# Tuning an antibody against a blue copper protein

The target is a bacterial blue (type 1) copper domain-containing protein, possibly just one domain of it.

Target sequence: MTVRAGTTVTWTNHDEEPHTVAASDGSFHSPGMGTGATFSHLFPATGTFDYVCSIHPMMHGTVVVTS

Starting antibody Fv, with its heavy (HC) and light (LC) chains each numbered sequentially: VH: EVQLVESGGGLVQPGGSLRLSCAASGFTFSRYPMHWVRQAPGKGLEWVASIYPRKNLTSYADSVKGRFTISADTSKNTAYLQMNSLRAEDTAVYYCARPFFREEGDGFELKFYWGQGTLVTVSS VL: DIQMTQSPSSLSASVGDRVTITCRASQSRIPLFAWYQQKPGKAPKLLIYSVSTRASGVPSRFSGSRSGTDFTLTISSLQPEDFATYYCQQRYGNRWTFGQGTKVEIK

A model of the two together, with the target as the first chain:
């Protein structure tokens, strides 16, 4: 997933099980997200940001932020 | 209420085998990972193995890889640790642990449940 | 593999003292970092997860922080029930690593 700096990214949990969104560098983390819950984070600076679910290790992704 | 009960510990000779069980109740077994963590007497915590039953994903510490096998029976809400080729350094209390998101008010809180532990002693 | 170096291995302190325990990770990408408390004869108890989030029921005197690869647990004013052994823990992918533990004893 690639976005420009200054973009707000929104995650929505479409699964029956709860999840979290936690940045690998520690810069953001969501609370527990039930089905249909959302979490948003503003990305002000360029970089590559990996994220994971706190308890489901296969649930991961990357946000690439460009200028 | 979520509960985890370990069983199957005991005294075994070096080179022997033992199977530990962790019976779970009070939540959806297949949708949450299960972890085994051990603690040798007077020592710190050491992660042993993990399983995510829904995807049958397993992982092992290097110290036990090839000797221990983690598995799960979702129909019985139970995870297992088959321990083969046991060594004296495997002597420890073995805990099972599971994360769970508990609904609290209008959100979810992460709970990490631990069993009481089961002692494995590997000795001549 | 990720290595955790926890320091100190033990400390003596008085009720009311500020206590700081540090874990240093061997690498910088550690999204899942936690602190556990363990009392003799008991299973570990989660204190802090996601670096700085207190688990339910954990008093506000416990706090966690991170600077680079250094992770810190702080007890702002030690209470009698806080004498225990503390472990840091990290997870990367499906692998867990615990620190060696820090025993906090009464002075």
């Amino acid at each position: 997933m690639t976005v420009r700096a200054g973009t707000t990214v929104t995650w929505t949990n479409h699964d029956e099980e709860p999840h979290t969104v936690a940045a690998s560098d520690g810069s953001f983390h969501s609370p527990g997200m039930g089905t249909g819950a959302t979490f948003s984070h503003l990305f002000p600076a360029t970089g590559t940001f990996d994220y994971v679910c706190s308890i489901h290790p296969m649930m991961h992704g990357t946000v690439v932020v460009t200028s | 209420e979520v509960q985890l009960v370990e069983s199957g510990g005991g005294l075994v000779q070096p080179g022997g085998s033992l199977r530990l069980s962790c019976a779970a109740s009070g939540f959806t077994f297949s949708r949450y990972p299960m972890h085994w963590v051990r603690q040798a007497p007077g020592k710190g915590l050491e992660w042993v193995a993990s399983i995510y039953p829904r995807k049958n994903l397993t992982s092992y510490a290097d110290s036990v890889k090839g000797r221990f096998t983690i598995s799960a029976d979702t129909s019985k809400n139970t995870a297992y640790l088959q321990m083969n080729s046991l060594r004296a350094e495997d002597t420890a209390v073995y805990y099972c642990a599971r994360p769970f998101f508990r609904e609290e008010g209008d959100g979810f809180e992460l709970k990490f449940y631990w069993g009481q532990g089961t002692l494995v002693t590997v000795s001549s | 593999d990720i290595q955790m170096t926890q320091s100190p291995s033990s400390l003596s302190a008085s009720v009311g003292d500020r206590v700081t325990i540090t874990c240093r990770a061997s690498q910088s990408r550690i999204p899942l970092f936690a602190w556990y408390q363990q009392k003799p004869g008991k299973a570990p108890k989660l204190l802090i997860y996601s670096v700085s989030t207190r688990a339910s029921g954990v008093p506000s005197r416990f706090s966690g922080s991170r600077s680079g690869t250094d992770f810190t647990l702080t007890i702002s004013s030690l209470q009698p029930e806080d004498f225990a052994t503390y472990y840091c823990q990290q997870r990367y992918g499906n692998r867990w690593t615990f620190g060696q533990g820090t025993k906090v004893e009464i002075k």

All structures and binding effects here are predicted by computation, not measured in a laboratory.

## Design 1

With aspartate in place of HC Phe101, isoleucine in place of LC Pro31 and asparagine in place of LC Ser52, the binder is predicted to bind more strongly than the starting antibody. It becomes the incumbent, on which the next design is built.

HC Asp101 gives up the phenylalanine's packing on target Pro18, Thr20, Gly32 and Ile55. LC Ile31, which unlike proline has a backbone NH, makes a backbone hydrogen bond to target Ser24. LC Asn52 bonds to the backbone of target Gly26, and LC Ile30 settles against target Asp50 and His60. The light-chain gains may outweigh the loss, but no replacement is isolated.

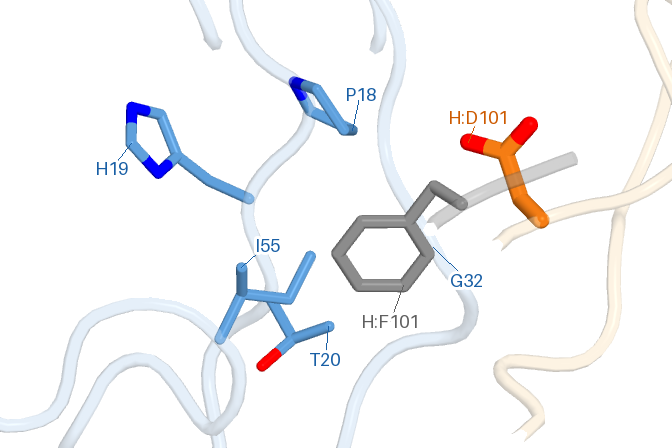
Aspartate (orange) in place of HC Phe101 (gray), with target Pro18, Thr20, Gly32 and Ile55 (blue). These views use one predicted model apiece and draw its polar contacts as dashes; the text goes by what most predictions agree on, which may be fewer bonds.

## Design 2

The mutant with threonine in place of HC Pro99, alanine in place of LC Leu32 and phenylalanine in place of LC Val51 should bind far less avidly than the incumbent, which stays.

No reliable binding mode emerges. Previously, LC Leu32 lay against target Val52 and Ser54, LC Val51 met target Gly26, and HC Pro99 grazed target Ile55. A cavity, crowding or a reshaped loop could each be responsible.

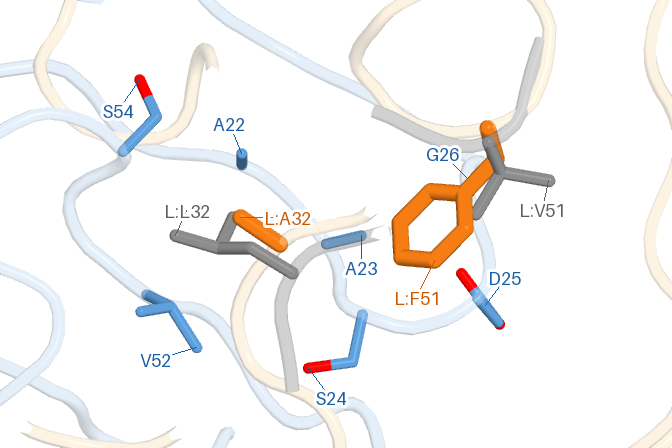
Alanine in place of LC Leu32 and phenylalanine in place of LC Val51, overlaid on the earlier pose near target Gly26, Val52 and Ser54.

## Design 3

Probably, aspartate in place of LC Arg91 leaves the binder holding the target more tightly. This is the new incumbent.

This CDR-L3 position keeps its packing on target Pro57 but loses a hydrogen bond to the backbone of target Ser54. Meanwhile, HC Arg31 gains contact with target Glu17 and His56, and HC Tyr32 with target Ile55. A shorter side chain may let the antibody seat better, though the charge reversal could also matter.

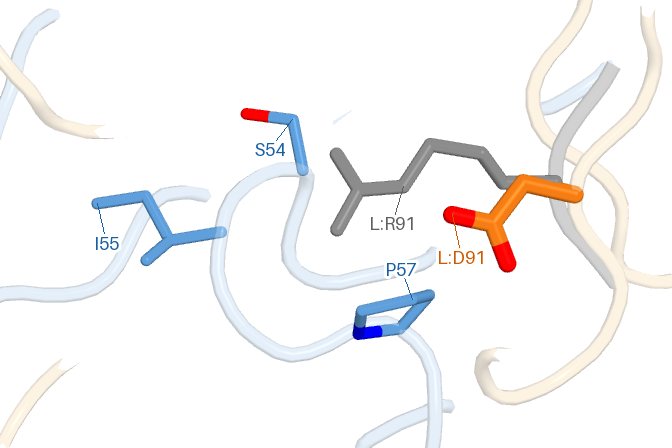
Aspartate in place of LC Arg91, with target Ser54, Ile55 and Pro57.

## Design 4

For this binder, methionine in place of HC Arg31 with leucine in place of LC Ile30 is predicted to help binding. Both carry forward into the incumbent.

HC Met31, in CDR-H1, keeps the backbone bond to target His56 and packs on target Glu16 as well as Glu17, plausibly against their carbon stems. LC Leu30 retains isoleucine's contacts with target Asp50 and His60, while HC Asp101 now touches target Ile55. The credit cannot be divided.

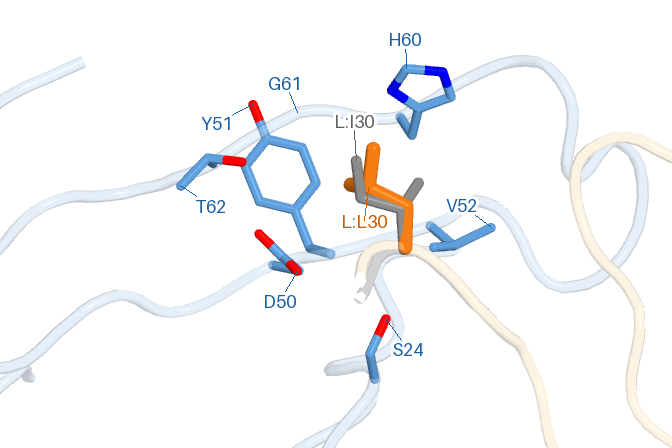
Leucine in place of LC Ile30, with target Asp50, Val52 and His60.

## Design 5

The binder bearing lysine in place of HC Tyr32 and aspartate in place of LC Ser28 is expected to stick worse than the incumbent, and is dropped.

HC Lys32 still lies on target Ile55, and LC position 28 remains at the fringe, by target Ser24. Lysine may cover the greasy isoleucine less well than a ring does, or the aspartate may be unwelcome near an acidic target.

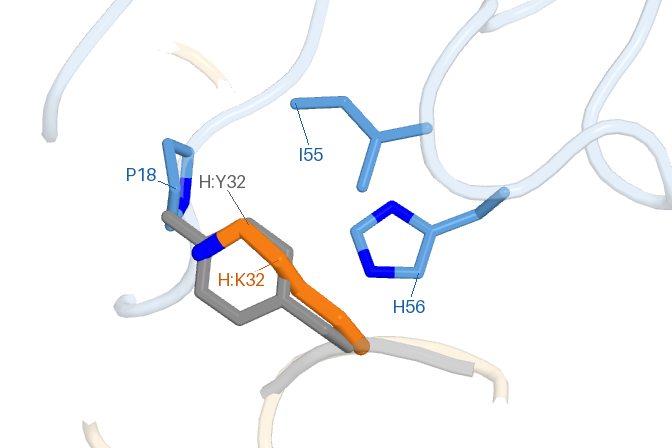
Lysine in place of HC Tyr32, with target Pro18, Ile55 and His56.

## Design 6

With threonine in place of HC Pro33 and valine in place of LC Leu32, predicted binding is much weaker. The incumbent stands.

The antibody finds no dependable pose. The proline packed on target Ile55 and His56, and the leucine on target Val52 and Ser54. As in design 2, shortening LC Leu32 accompanies a collapse, which is suggestive but again confounded.

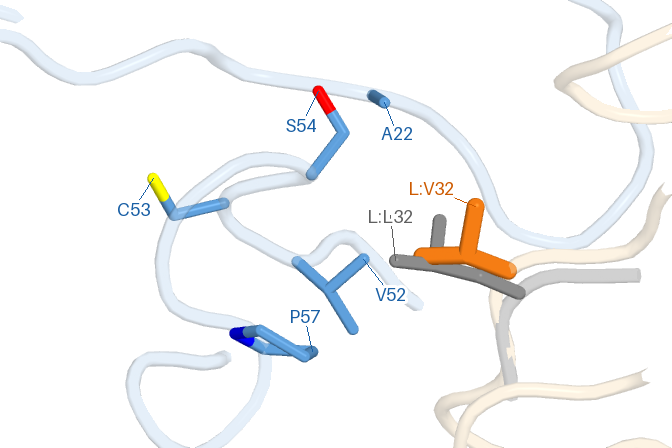
Valine in place of LC Leu32, with target Val52, Ser54 and Pro57.

## Design 7

The mutant with tyrosine in place of HC Pro33 and lysine in place of HC Arg54 should bind far less avidly than the incumbent, and is set aside.

HC Lys54 preserves the salt bridges to target Glu16 and Glu17. HC Tyr33, however, leaves target Ile55 for Met58 while staying on His56. The ring is the likelier culprit, perhaps too large for the proline's niche.

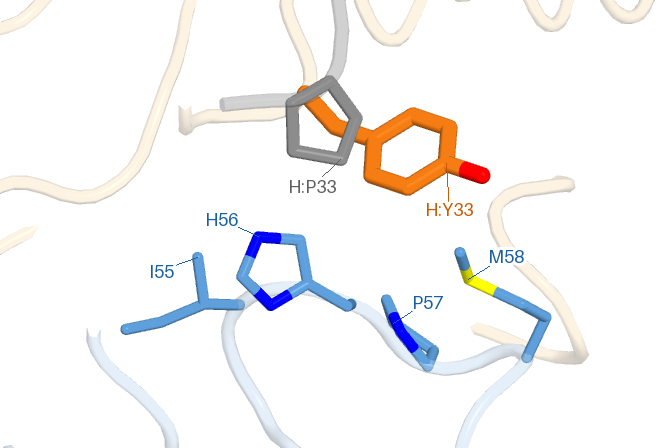
Tyrosine in place of HC Pro33, with target Ile55, His56 and Met58.

## Design 8

Proline in place of HC Lys55 probably leaves the binder holding much less tightly, so the lysine stays.

The lysine only brushed target Glu17, whereas the proline packs on target Met58. Yet HC Met31 and HC Pro33 lose target His56, and HC Tyr52 loses its hydrogen bond to target Glu17. Proline's constrained backbone may distort CDR-H2, showing how a marginal residue can support its neighbours.

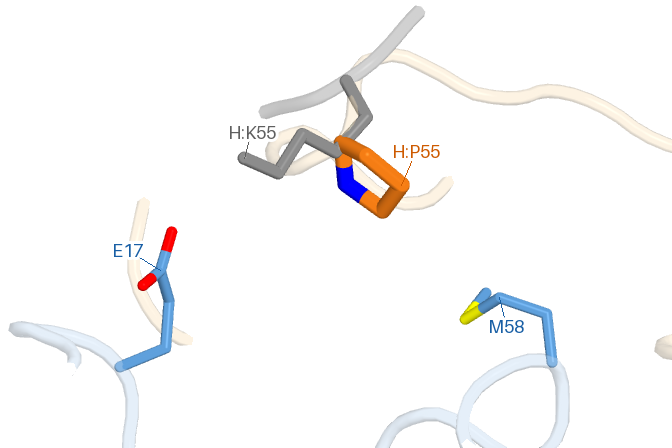
Proline in place of HC Lys55, with target Glu17 and Met58.

## Design 9

Glutamate in place of HC Lys111 is predicted to be roughly binding-neutral, and is not adopted.

Neither side chain at this CDR-H3 position makes lasting contact with the target, which presumably explains why reversing the charge matters so little.

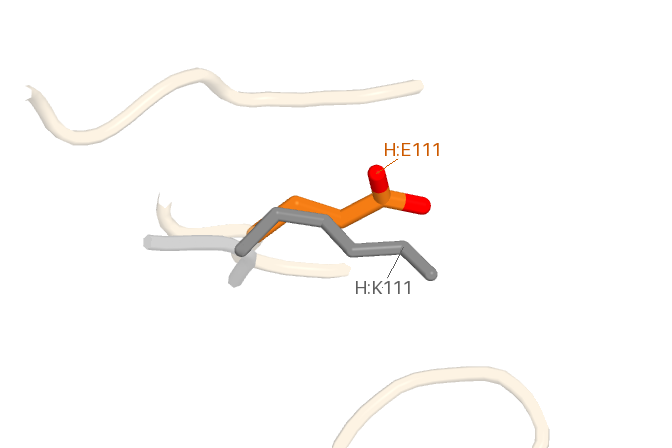
Glutamate in place of HC Lys111, with no target residue near enough to show.

## Design 10

The binder bearing isoleucine in place of HC Met31 and tyrosines in place of LC Arg29 and LC Thr53 should stick worse than the incumbent, which is retained.

HC Ile31 trades target Glu16 for Pro18. LC Tyr29 packs on target Asp50 without the salt bridge, and LC Tyr53 packs on target His29 without the hydrogen bond. Exchanging polar pairings for bulk may be the cost.

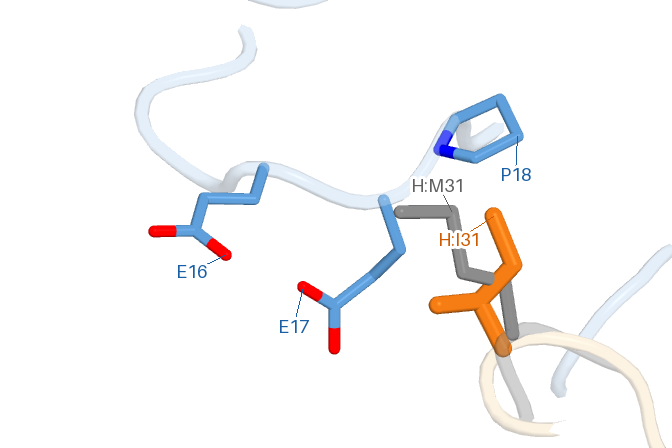
Isoleucine in place of HC Met31, with target Glu16, Glu17 and Pro18.

## Design 11

With glutamine in place of LC Ser28, serine in place of LC Ile31 and serine in place of LC Asn52, predicted binding is about as strong as before. The incumbent is unchanged.

LC Gln28 remains peripheral. LC Ser31 keeps the backbone bond to target Ser24, suggesting that isoleucine's side chain is dispensable. Hydrogen bonds to target Gly26 and His29 disappear with little apparent cost.

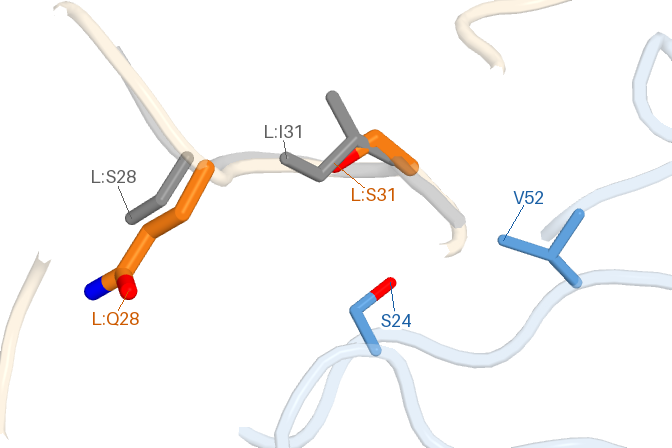
Serine in place of LC Ile31 and glutamine in place of LC Ser28, with target Ser24 and Val52.

## Design 12

The mutant with phenylalanine in place of HC Asp101 should bind about as avidly as the incumbent, which keeps its aspartate.

The restored ring covers target Pro18, Thr20 and Gly32 as well as Ile55, but HC Phe108 loses target Pro31 and LC Asn94 loses target Met58. These changes may cancel. The tie hints that design 1 owed its gain to the light chain.

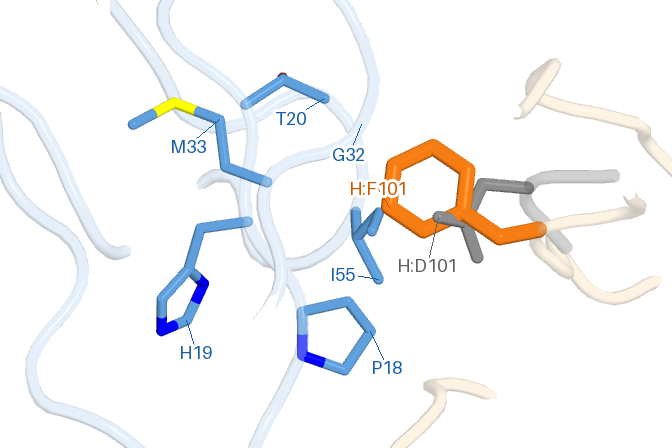
Phenylalanine in place of HC Asp101, with target Pro18, Thr20, Gly32 and Ile55.

## Design 13

Probably, proline in place of HC Tyr52 with phenylalanine in place of LC Leu30 leaves the binder holding less tightly. Neither is kept.

The tyrosine hydrogen-bonded to target Glu17 and His56 and packed on His56 and Met58; proline does none of this. LC Phe30 still packs on target Asp50 and His60, its backbone bond moving from Asp50 to Ser24. The lost tyrosine looks the likelier cause.

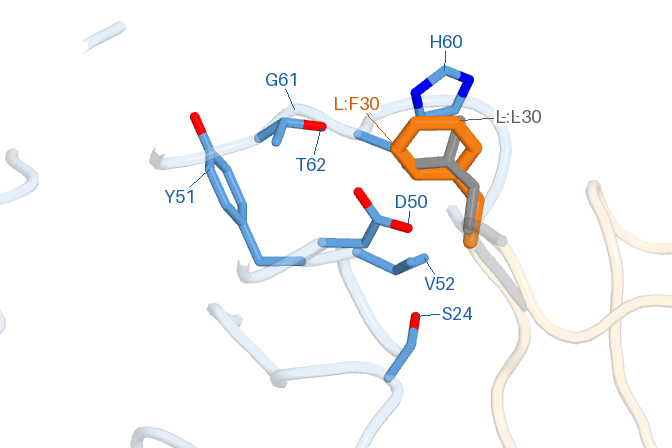
Phenylalanine in place of LC Leu30, with target Ser24, Asp50 and His60.

## Design 14

Valine in place of HC Tyr52 with tyrosine in place of LC Ile31 is predicted to hinder binding severely. The incumbent remains.

HC Val52 scarcely reaches target Met58 and offers no hydroxyl. LC Tyr31 adds packing on target Val52 and His60, and a hydrogen bond to the latter. Those gains either fail to compensate or bring strain of their own.

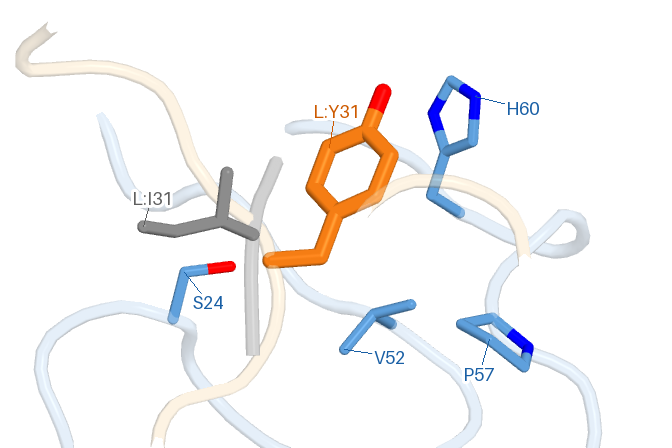
Tyrosine in place of LC Ile31, with target Ser24, Val52 and His60.

## Design 15

The binder bearing phenylalanine in place of HC Asp101 and asparagine in place of LC Asp91 is expected to stick worse than the incumbent, and is discarded.

The phenylalanine again spreads over the target around Pro18 and Ile55. Since it was neutral alone, suspicion falls on LC Asn91, which only skims target Pro57. Asparagine is about aspartate's size, so charge may matter here, although no salt bridge to the target explains why.

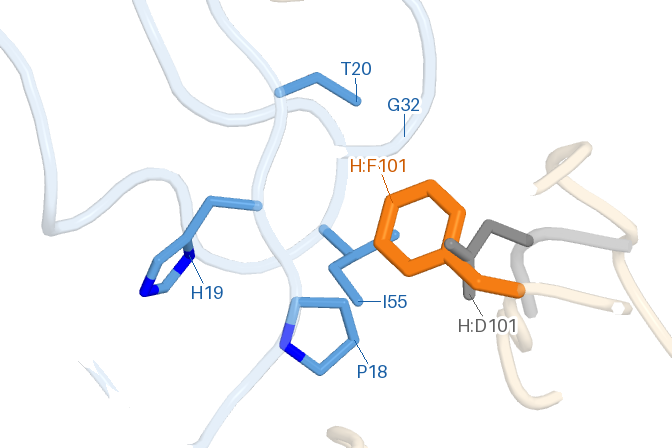
Phenylalanine in place of HC Asp101, with target Pro18, His19, Thr20, Gly32 and Ile55.

## Design 16

With isoleucine in place of HC Pro33, tyrosine in place of LC Arg29 and glutamine in place of LC Asn52, predicted binding is weaker. The incumbent holds.

LC Gln52 preserves the bond to target Gly26. HC Ile33 keeps target His56 but loses Ile55, and LC Tyr29 again forfeits the salt bridge to target Asp50. Either loss could account for the decline.

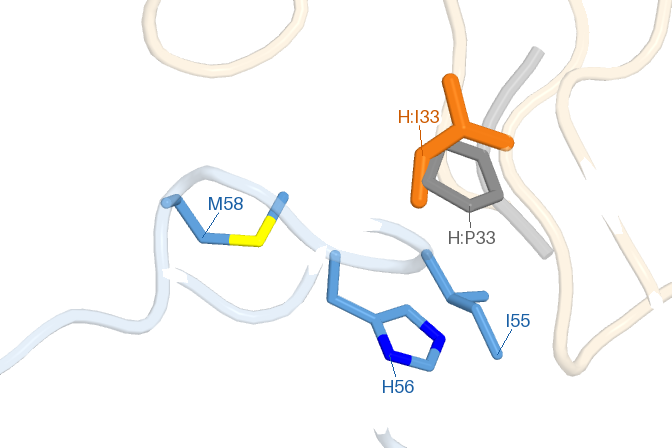
Isoleucine in place of HC Pro33, with target Ile55, His56 and Met58.

## Design 17

The mutant with serine in place of HC Leu110, lysine in place of LC Ser28 and isoleucine in place of LC Leu32 should bind less avidly than the incumbent, and goes no further.

HC Ser110 loses the leucine's contact with target Ser54, while LC Lys28 stays marginal. LC Ile32 still meets target Val52 and Ser54, but neighbouring CDR-L1 contacts with target Asp50 loosen. Lost packing or a shifted loop may be responsible.

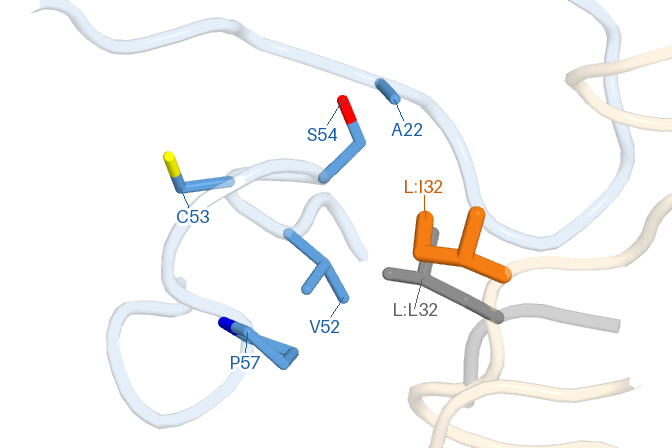
Isoleucine in place of LC Leu32, with target Val52, Ser54 and Pro57.

## Design 18

Phenylalanine in place of LC Leu30 probably leaves the binder holding about as tightly, and the incumbent stays.

The ring packs on target Asp50 and His60, and the backbone bond again switches from target Asp50 to Ser24. This tolerance points to the loss of HC Tyr52 as the problem in design 13.

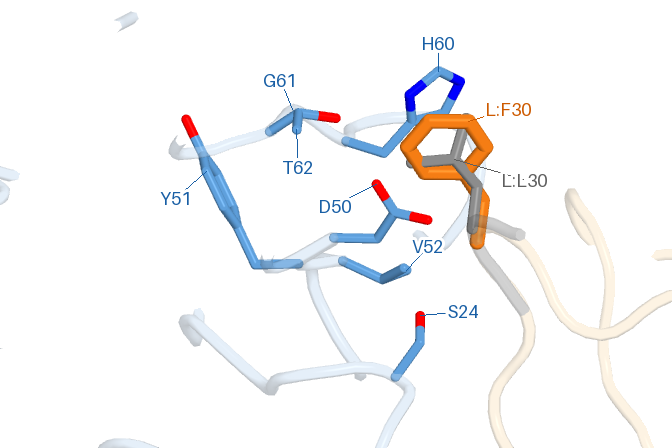
Phenylalanine in place of LC Leu30, with target Ser24, Asp50 and His60.

## What the target wants from a binder

The best overall is design 4, predicted to bind far better than the starting antibody, with moderate confidence in its modelled interface. Its new residues are HC Met31, HC Asp101, LC Leu30, LC Ile31, LC Asn52 and LC Asp91.

Final sequence: VH: EVQLVESGGGLVQPGGSLRLSCAASGFTFSMYPMHWVRQAPGKGLEWVASIYPRKNLTSYADSVKGRFTISADTSKNTAYLQMNSLRAEDTAVYYCARPFDREEGDGFELKFYWGQGTLVTVSS VL: DIQMTQSPSSLSASVGDRVTITCRASQSRLILFAWYQQKPGKAPKLLIYSVNTRASGVPSRFSGSRSGTDFTLTISSLQPEDFATYYCQQDYGNRWTFGQGTKVEIK

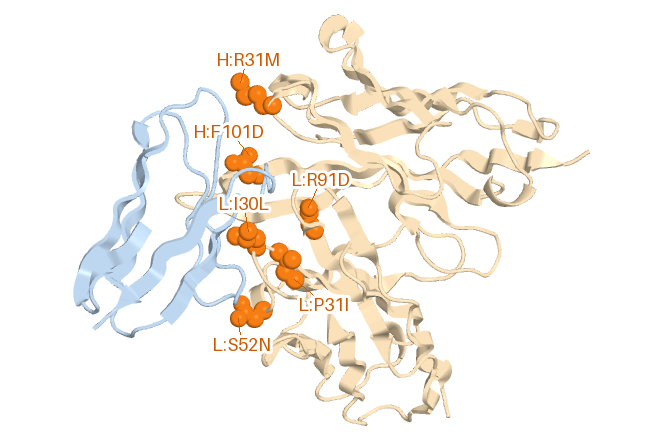
The final complex, with the target pale blue, the binder pale orange and side chains that differ from the start as orange spheres.

The predictions favor a close fit around the target loop from Ser54 to Met58: compact proline at HC 33, aromatic HC Tyr32, HC Tyr52 for both packing and hydrogen bonding, and leucines at LC 32 and HC 110. Most of this evidence comes from combined replacements. The preference for aspartate over arginine at LC 91, beside target Pro57, was tested alone.

At the acidic flanks, the predictions favor keeping HC Arg54 and HC Met31 against target Glu16 and Glu17, and LC Arg29 against target Asp50. LC 30 accepts leucine or phenylalanine, and LC 31 isoleucine or serine with a backbone bond to target Ser24. HC 101 and HC 111 appear permissive.

They argue against proline at HC 55, replacing HC Pro33 or HC Tyr52, shortening LC Leu32, and adding bulk merely to gain contacts.